# A nanobody against a helix of a YCII-related protein

A glutamate near the end of a helix offers its negative charge to any approaching binder. It belongs to the target, a YCII-related domain-containing protein from Mobilicoccus, and the binder here is a nanobody. All structures and outcomes below are computed predictions, untested by experiment.

Target sequence: MAFYVVTYHYRADPRIDEVRPRHREFLATLVERGVLRASGPLVGVEKPAAVLVCEAESAEAVETALADDPFRTEGILERSEITEWNPVIGVFAS

Starting nanobody: DVQLQESGGGLVQAGGSLRLSCAASGSVDDFIIMGWWRQAPGKEREFVARIFSSGGKYLADSVKGRFTISIDSAENTLALQMNRLKPEDTAVYYCFAFERRLYWGQGTQVTVSS

Predicted starting complex, target first:
Amino acid sequence: MAFYVVTYHYRADPRIDEVRPRHREFLATLVERGVLRASGPLVGVEKPAAVLVCEAESAEAVETALADDPFRTEGILERSEITEWNPVIGVFAS
Amino acid sequence: DVQLQESGGGLVQAGGSLRLSCAASGSVDDFIIMGWWRQAPGKEREFVARIFSSGGKYLADSVKGRFTISIDSAENTLALQMNRLKPEDTAVYYCFAFERRLYWGQGTQVTVSS
Repeated sequence: MAFYVVTYHYRADPRIDEVRPRHREFLATLVERGVLRASGPLVGVEKPAAVLVCEAESAEAVETALADDPFRTEGILERSEITEWNPVIGVFAS
Repeated sequence: DVQLQESGGGLVQAGGSLRLSCAASGSVDDFIIMGWWRQAPGKEREFVARIFSSGGKYLADSVKGRFTISIDSAENTLALQMNRLKPEDTAVYYCFAFERRLYWGQGTQVTVSS
């Protein structure tokens, strides 16, 4: 098990507000499963983006868990990145 | 802070039925998702059923056709109707609810005798 920081970069797409409720329901299932540990939008940025903190066996497992996110399947995301993260200090530290 | 209280567990013979309830200190209509997980002795917790505020319901394959999940807004409770119970359904059943944080109940024992 390891931690991953996922960054979503949104298109300037008016459909995002329409899709967001289904996206939130999807993320709720990942919280239930223990895969999603935290998420939220970046504030004060030039282009809309969000961060998701995931816990999984691998980066591939994170990609698989996020594959059916309505933001991905509806084409809301311009791109996304997954980076392994070592939470040395704070509430996620062991 | 939200508190969840399960009830309705007990001992039942195989083929029987039980109805579990989960009372919430907050409104059941405020959660994005509510549902049930269970844990049998010596096993990891496993998903049983979930219901979304939008009305969607999902059940584990092992309980489809036998279990029904519902919300009773008048009683402010989540329910799990368990029919045609099998010894394999023996477990502690945990209610959960999520809006911004995940809340769990303390569990109720269901024992199905052969």

Residues are numbered sequentially along each chain, not by an antibody scheme. The glutamate is target E32, which in the starting model forms a salt bridge with binder R50, accepts a hydrogen bond from binder W37 and lies against binder F96. The same target helix presents the charged R24 and E25, the polar T29, and the nonpolar A28 and V31. Every change is made in the binder, starting from the incumbent, the best design so far.

## The loops facing the helix

Due to S53→T and F98→W, the predicted interaction is severely undermined. Binder S53 only grazes target E25, while F98 in CDR3 covers target A28 and V31. The mutant has no reliable pose. Tryptophan may be too bulky for that small patch, but its effect cannot be separated from threonine's.

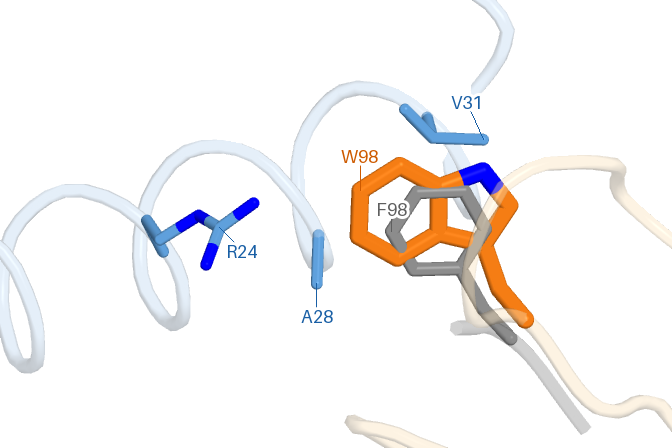
F98→W beside target R24, A28 and V31, with the old side chain gray, the new one orange and target residues blue. Only one of the repeated predictions is pictured each time, with dashes for its possible hydrogen bonds; the text counts only contacts that most of the models share.

In comparison to the incumbent, the binder carrying R50→Y and S54→L shows a large loss of predicted affinity. In CDR2, R50 pairs with target E32 and rests on T29, while S54 hydrogen-bonds to target E25. Tyrosine lacks the charge and leucine the hydroxyl, which may explain why this mutant cannot be placed with confidence.

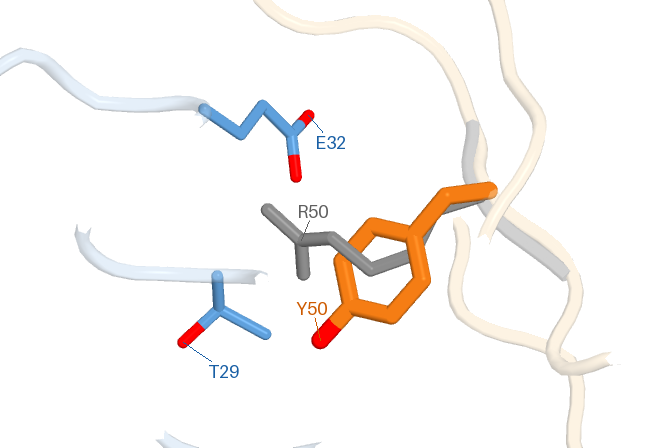
R50→Y, overlaid on the incumbent's pose, with target T29 and E32.

Scoring of F52→E, F96→N and L102→F places predicted binding far below the incumbent's. Binder F52 lies against target E25 and T29, binder F96 against target E32, and binder L102 against target V31. No convincing complex emerges. A glutamate beside target E25 invites repulsion, though either other change could also hurt.

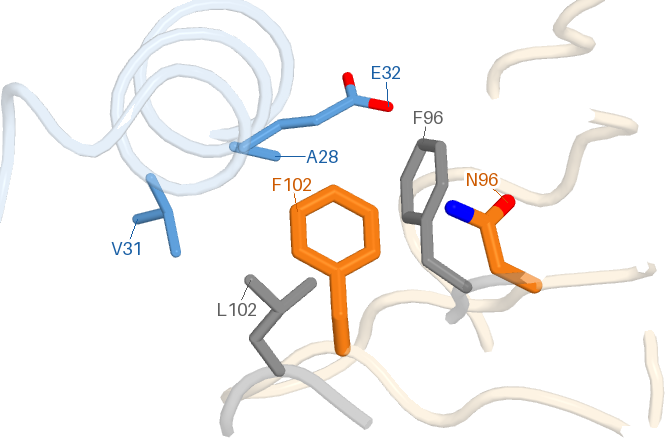
L102→F and F96→N near target A28, V31 and E32.

Due to I33→A, S53→G and L102→I, the modelled interaction is reinforced, and all three are carried forward. Binder I102 keeps the contact with target V31 and adds E32. Binder A33 merely brushes target A28, where isoleucine was packed, and binder G53 still grazes target E25. Elsewhere, binder W37 gains packing against target R33, and binder R50 against target E32. Smaller side chains may let the helix settle closer, but no single change can claim the gain.

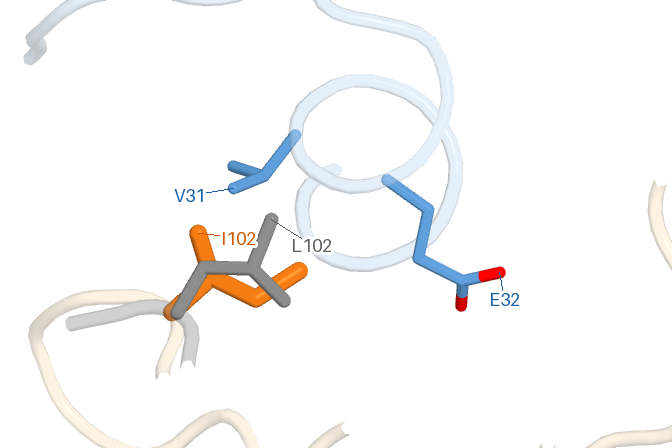
L102→I beside target V31 and E32.

## The two sides of target A28

Compared with the incumbent, the mutant carrying I32→V and F98→M loses predicted affinity. In CDR1, I32 touches target R24 and E25, whereas the shorter valine reaches only E25. Binder M98 still covers target A28 and V31. The lost reach or methionine's flexibility could be responsible.

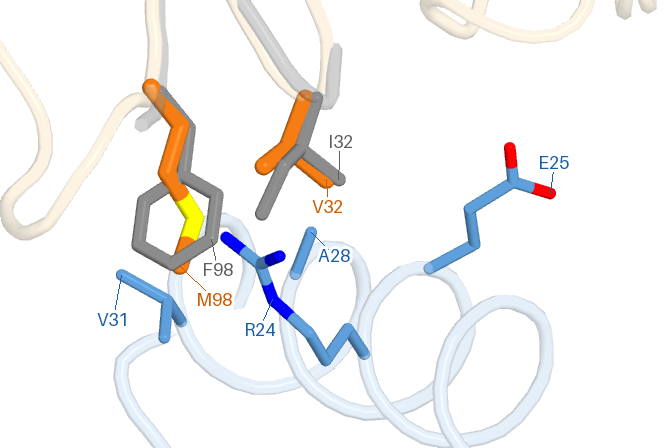
I32→V and F98→M with target R24, E25, A28 and V31.

Scoring of I32→L and F98→L puts predicted binding above the incumbent's, and both leucines stay. Binder position 32 trades target R24 and E25 for A28, while binder L98 retains target A28 and V31, so that patch apparently needs no aromatic ring. The gain comes even though binder F52 loses target T29 and binder S54 loses a backbone hydrogen bond with target E25. The contacts alone do not explain it.

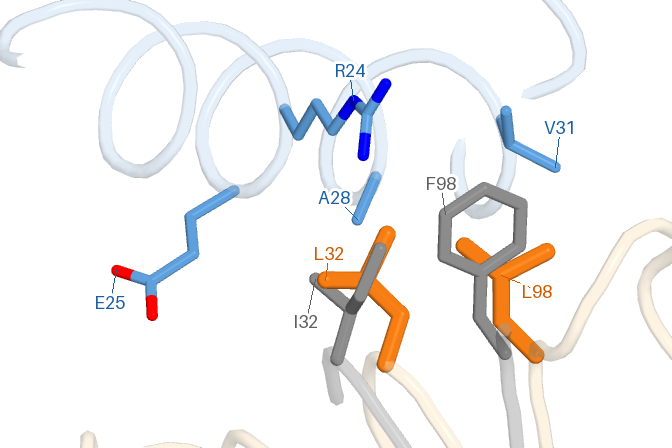
I32→L and F98→L with target R24, E25, A28 and V31.

## The glutamates and the nonpolar patch between them

With S54→V, F96→L and I102→V, the computed interaction is greatly weakened. Valine cannot reproduce the hydroxyl bond from binder S54 to target E25, and the two CDR3 changes shrink side chains lying against target V31 and E32. Together these losses may account for the uncertain pose.

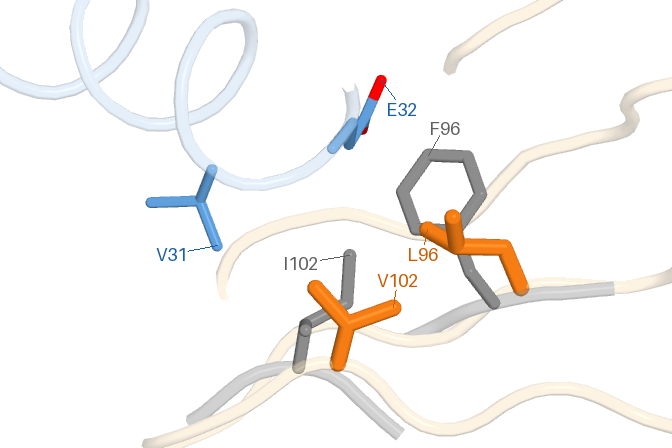
I102→V and F96→L beside target V31 and E32.

Relative to the incumbent, the binder with R50→G and L98→I shows a steep fall in expected affinity. Glycine gives up arginine's salt bridge to target E32 and its packing on T29 and E32. Isoleucine moves the branch point of the side chain covering target A28 and V31. No dependable pose shows which matters more.

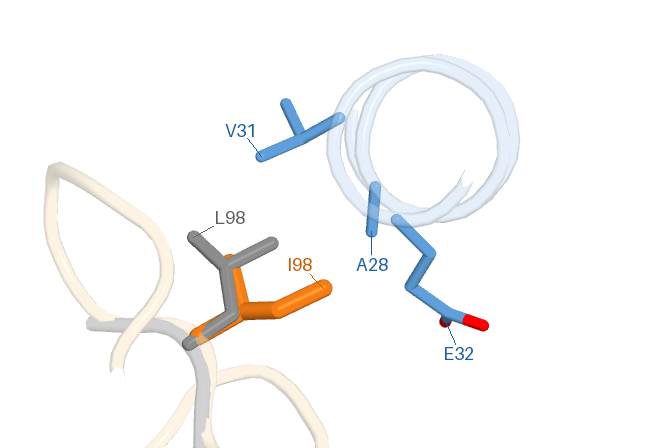
L98→I, overlaid on the incumbent's pose, with target A28, V31 and E32.

The prediction for F52→L, S54→R and F96→L falls far below the incumbent. Binder F52 and S54 both engage target E25, and binder F96 lies against target E32. Arginine might seem a natural partner for a glutamate, but alongside the removal of two aromatic rings it yields no trustworthy complex.

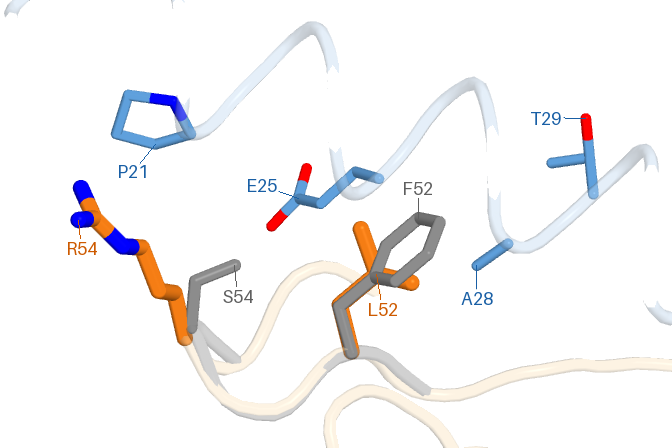
F52→L and S54→R, overlaid on the incumbent's pose, with target P21, E25, A28 and T29.

Due to L32→F, S54→W and L98→D, the modelled interaction is badly undermined. Large rings replace the leucine on target A28 and the serine bonded to target E25, and the pose becomes uncertain. Aspartate is probably costly too, since target A28 and V31 cannot compensate a charge for the water it would shed.

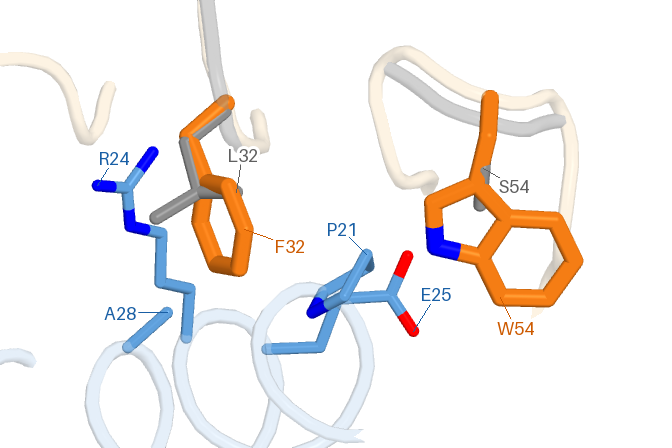
S54→W and L32→F, overlaid on the incumbent's pose, with target P21, R24, E25 and A28.

In comparison to the incumbent, the mutant with R50→N and I102→F has much lower predicted affinity. Asparagine is neutral and cannot keep the salt bridge to target E32, while phenylalanine may crowd the spot where isoleucine meets target V31 and E32. The binder finds no clear placement.

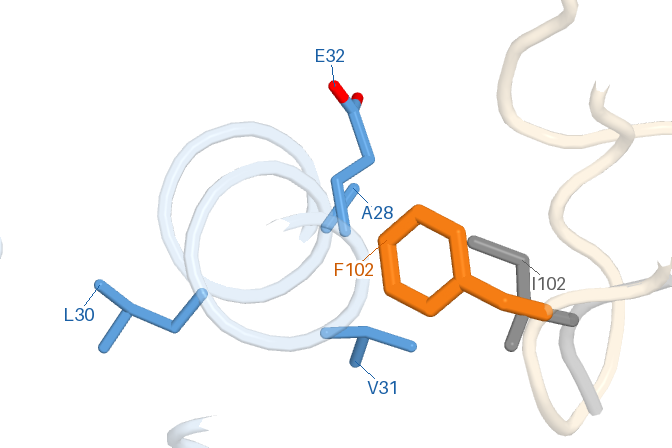
I102→F, overlaid on the incumbent's pose, with target A28, L30, V31 and E32.

Scoring of R50→S and F52→H leaves expected binding far below the incumbent's. The charge paired with target E32 again disappears, and the ring against target E25 becomes smaller and more polar. Without a reliable pose, both remain suspects.

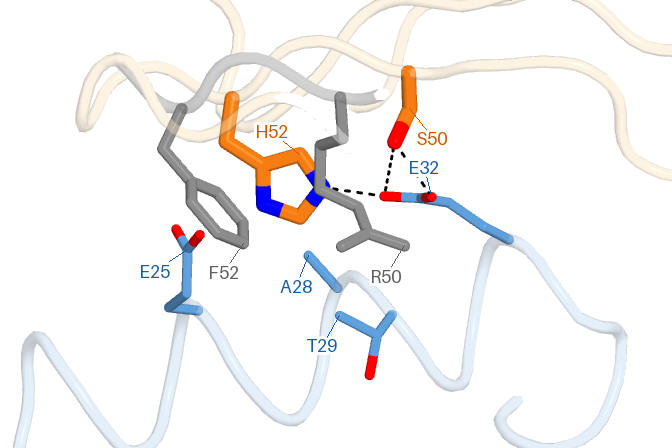
F52→H and R50→S near target E25, A28, T29 and E32.

With L32→N and F52→H, the predicted interaction is sharply weakened. Polar side chains replace the hydrophobic ones on target A28 and E25, and no credible pose results. Binder R50 is still present, which suggests that its charge cannot hold the interface without the surrounding packing.

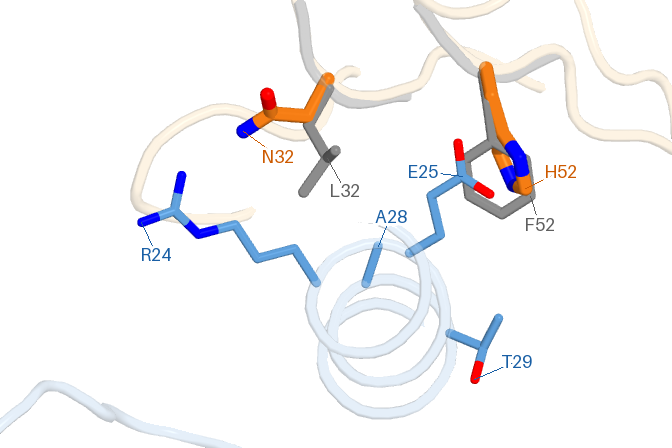
F52→H and L32→N, overlaid on the incumbent's pose, with target R24, E25, A28 and T29.

Against the incumbent, the binder carrying A33→I and I102→L shows a large loss of computed affinity. Both changes restore starting residues. Binder I33 now presses on target A28 and E32, binder F52 regains target T29, and binder S54 recovers the backbone bond with target E25. However, binder L102 touches only target V31, and binder R50 loses its packing on target E32. How that glutamate is enclosed may matter more than contacts added elsewhere.

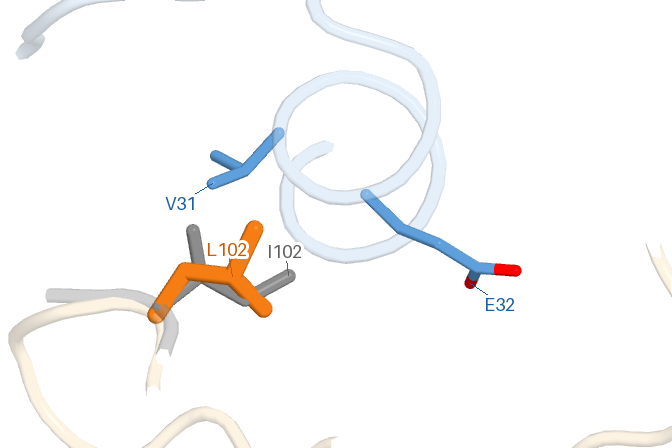
I102→L beside target V31 and E32.

## Loop positions away from the helix

Scoring of Y58→T and E99→I places predicted binding above the incumbent's, and both are kept. Neither binder position has a steady contact with the target before or after, so contacts do not explain the gain. Altered loop shape or less negative charge near an acidic site might contribute.

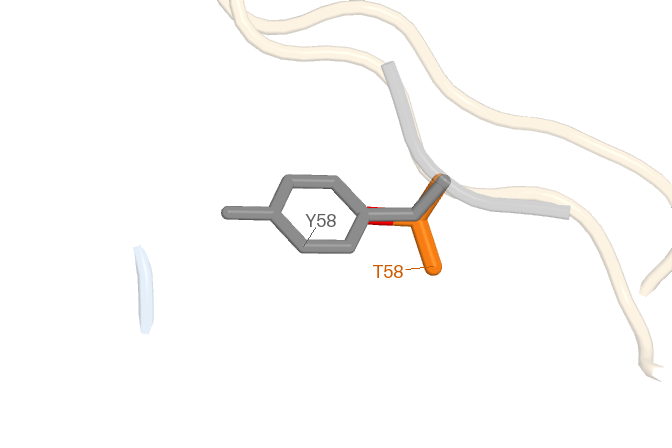
Y58→T, with no target residue close enough to be drawn.

## The polar partners of target E25 and E32

Due to S54→T, F96→Y and L98→I, the modelled interaction is strongly undermined. Binder T54 still bonds to target E25, and binder I98 still covers target A28 and V31. Binder Y96 keeps the packing on target E32 and even adds a hydrogen bond. Nothing in these contacts accounts for the loss, a reminder that an extra bond does not guarantee a gain.

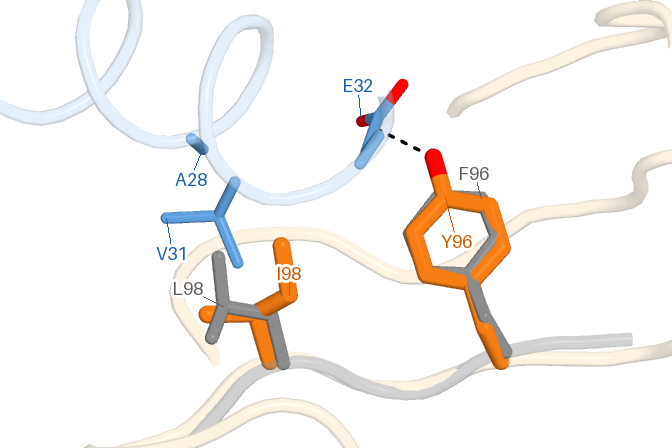
L98→I and F96→Y near target A28, V31 and E32.

Compared with the incumbent, the mutant carrying R50→K and S54→N shows a large drop in predicted affinity. Binder K50 retains the salt bridge and packing with target E32, and hydrogen-bonds to T29 where arginine was packed. Binder N54 still bonds to target E25. Arginine's flat tip or serine's compactness may fit better, but this pair cannot tell us which.

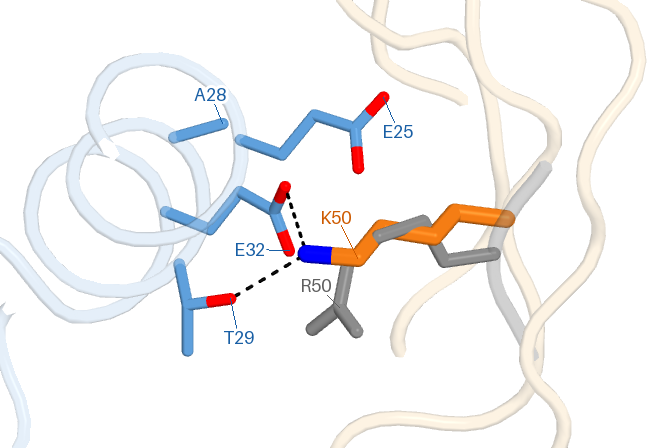
R50→K with target E25, A28, T29 and E32.

## The whole interface

The best design carries I32→L, I33→A, S53→G, Y58→T, F98→L, E99→I and L102→I. It is predicted to bind far better than the starting nanobody, and its interface is modelled with confidence.

Final nanobody: DVQLQESGGGLVQAGGSLRLSCAASGSVDDFLAMGWWRQAPGKEREFVARIFGSGGKTLADSVKGRFTISIDSAENTLALQMNRLKPEDTAVYYCFALIRRIYWGQGTQVTVSS

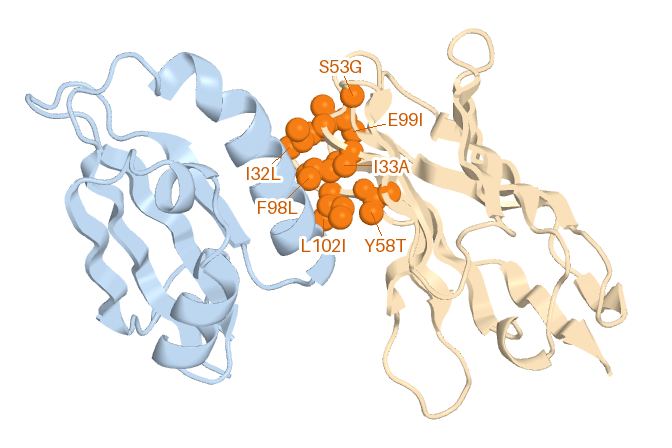
The final complex, with the target pale blue, the binder pale orange and side chains that differ from the start as orange spheres.

The predictions favor a binder that surrounds target E32. Binder R50 supplies the charge, with F96 and I102 packed alongside. In the binder framework, W37 hydrogen-bonds to the glutamate and R45 to its backbone, though neither is ever varied. Along the helix, the favored binder has leucines at 32 and 98 covering target R24, E25, A28 and V31, an aromatic F52 and a compact, hydrogen-bonding S54 at target E25, and small residues at 33 and 53.

The predictions argue against polar or charged side chains over target A28 and V31, against added bulk at binder 98 and 102, and against replacing binder R50, F52, S54 or F96, even conservatively. Because every mutant combines changes, these preferences are inferred from combinations and remain tentative for any single position.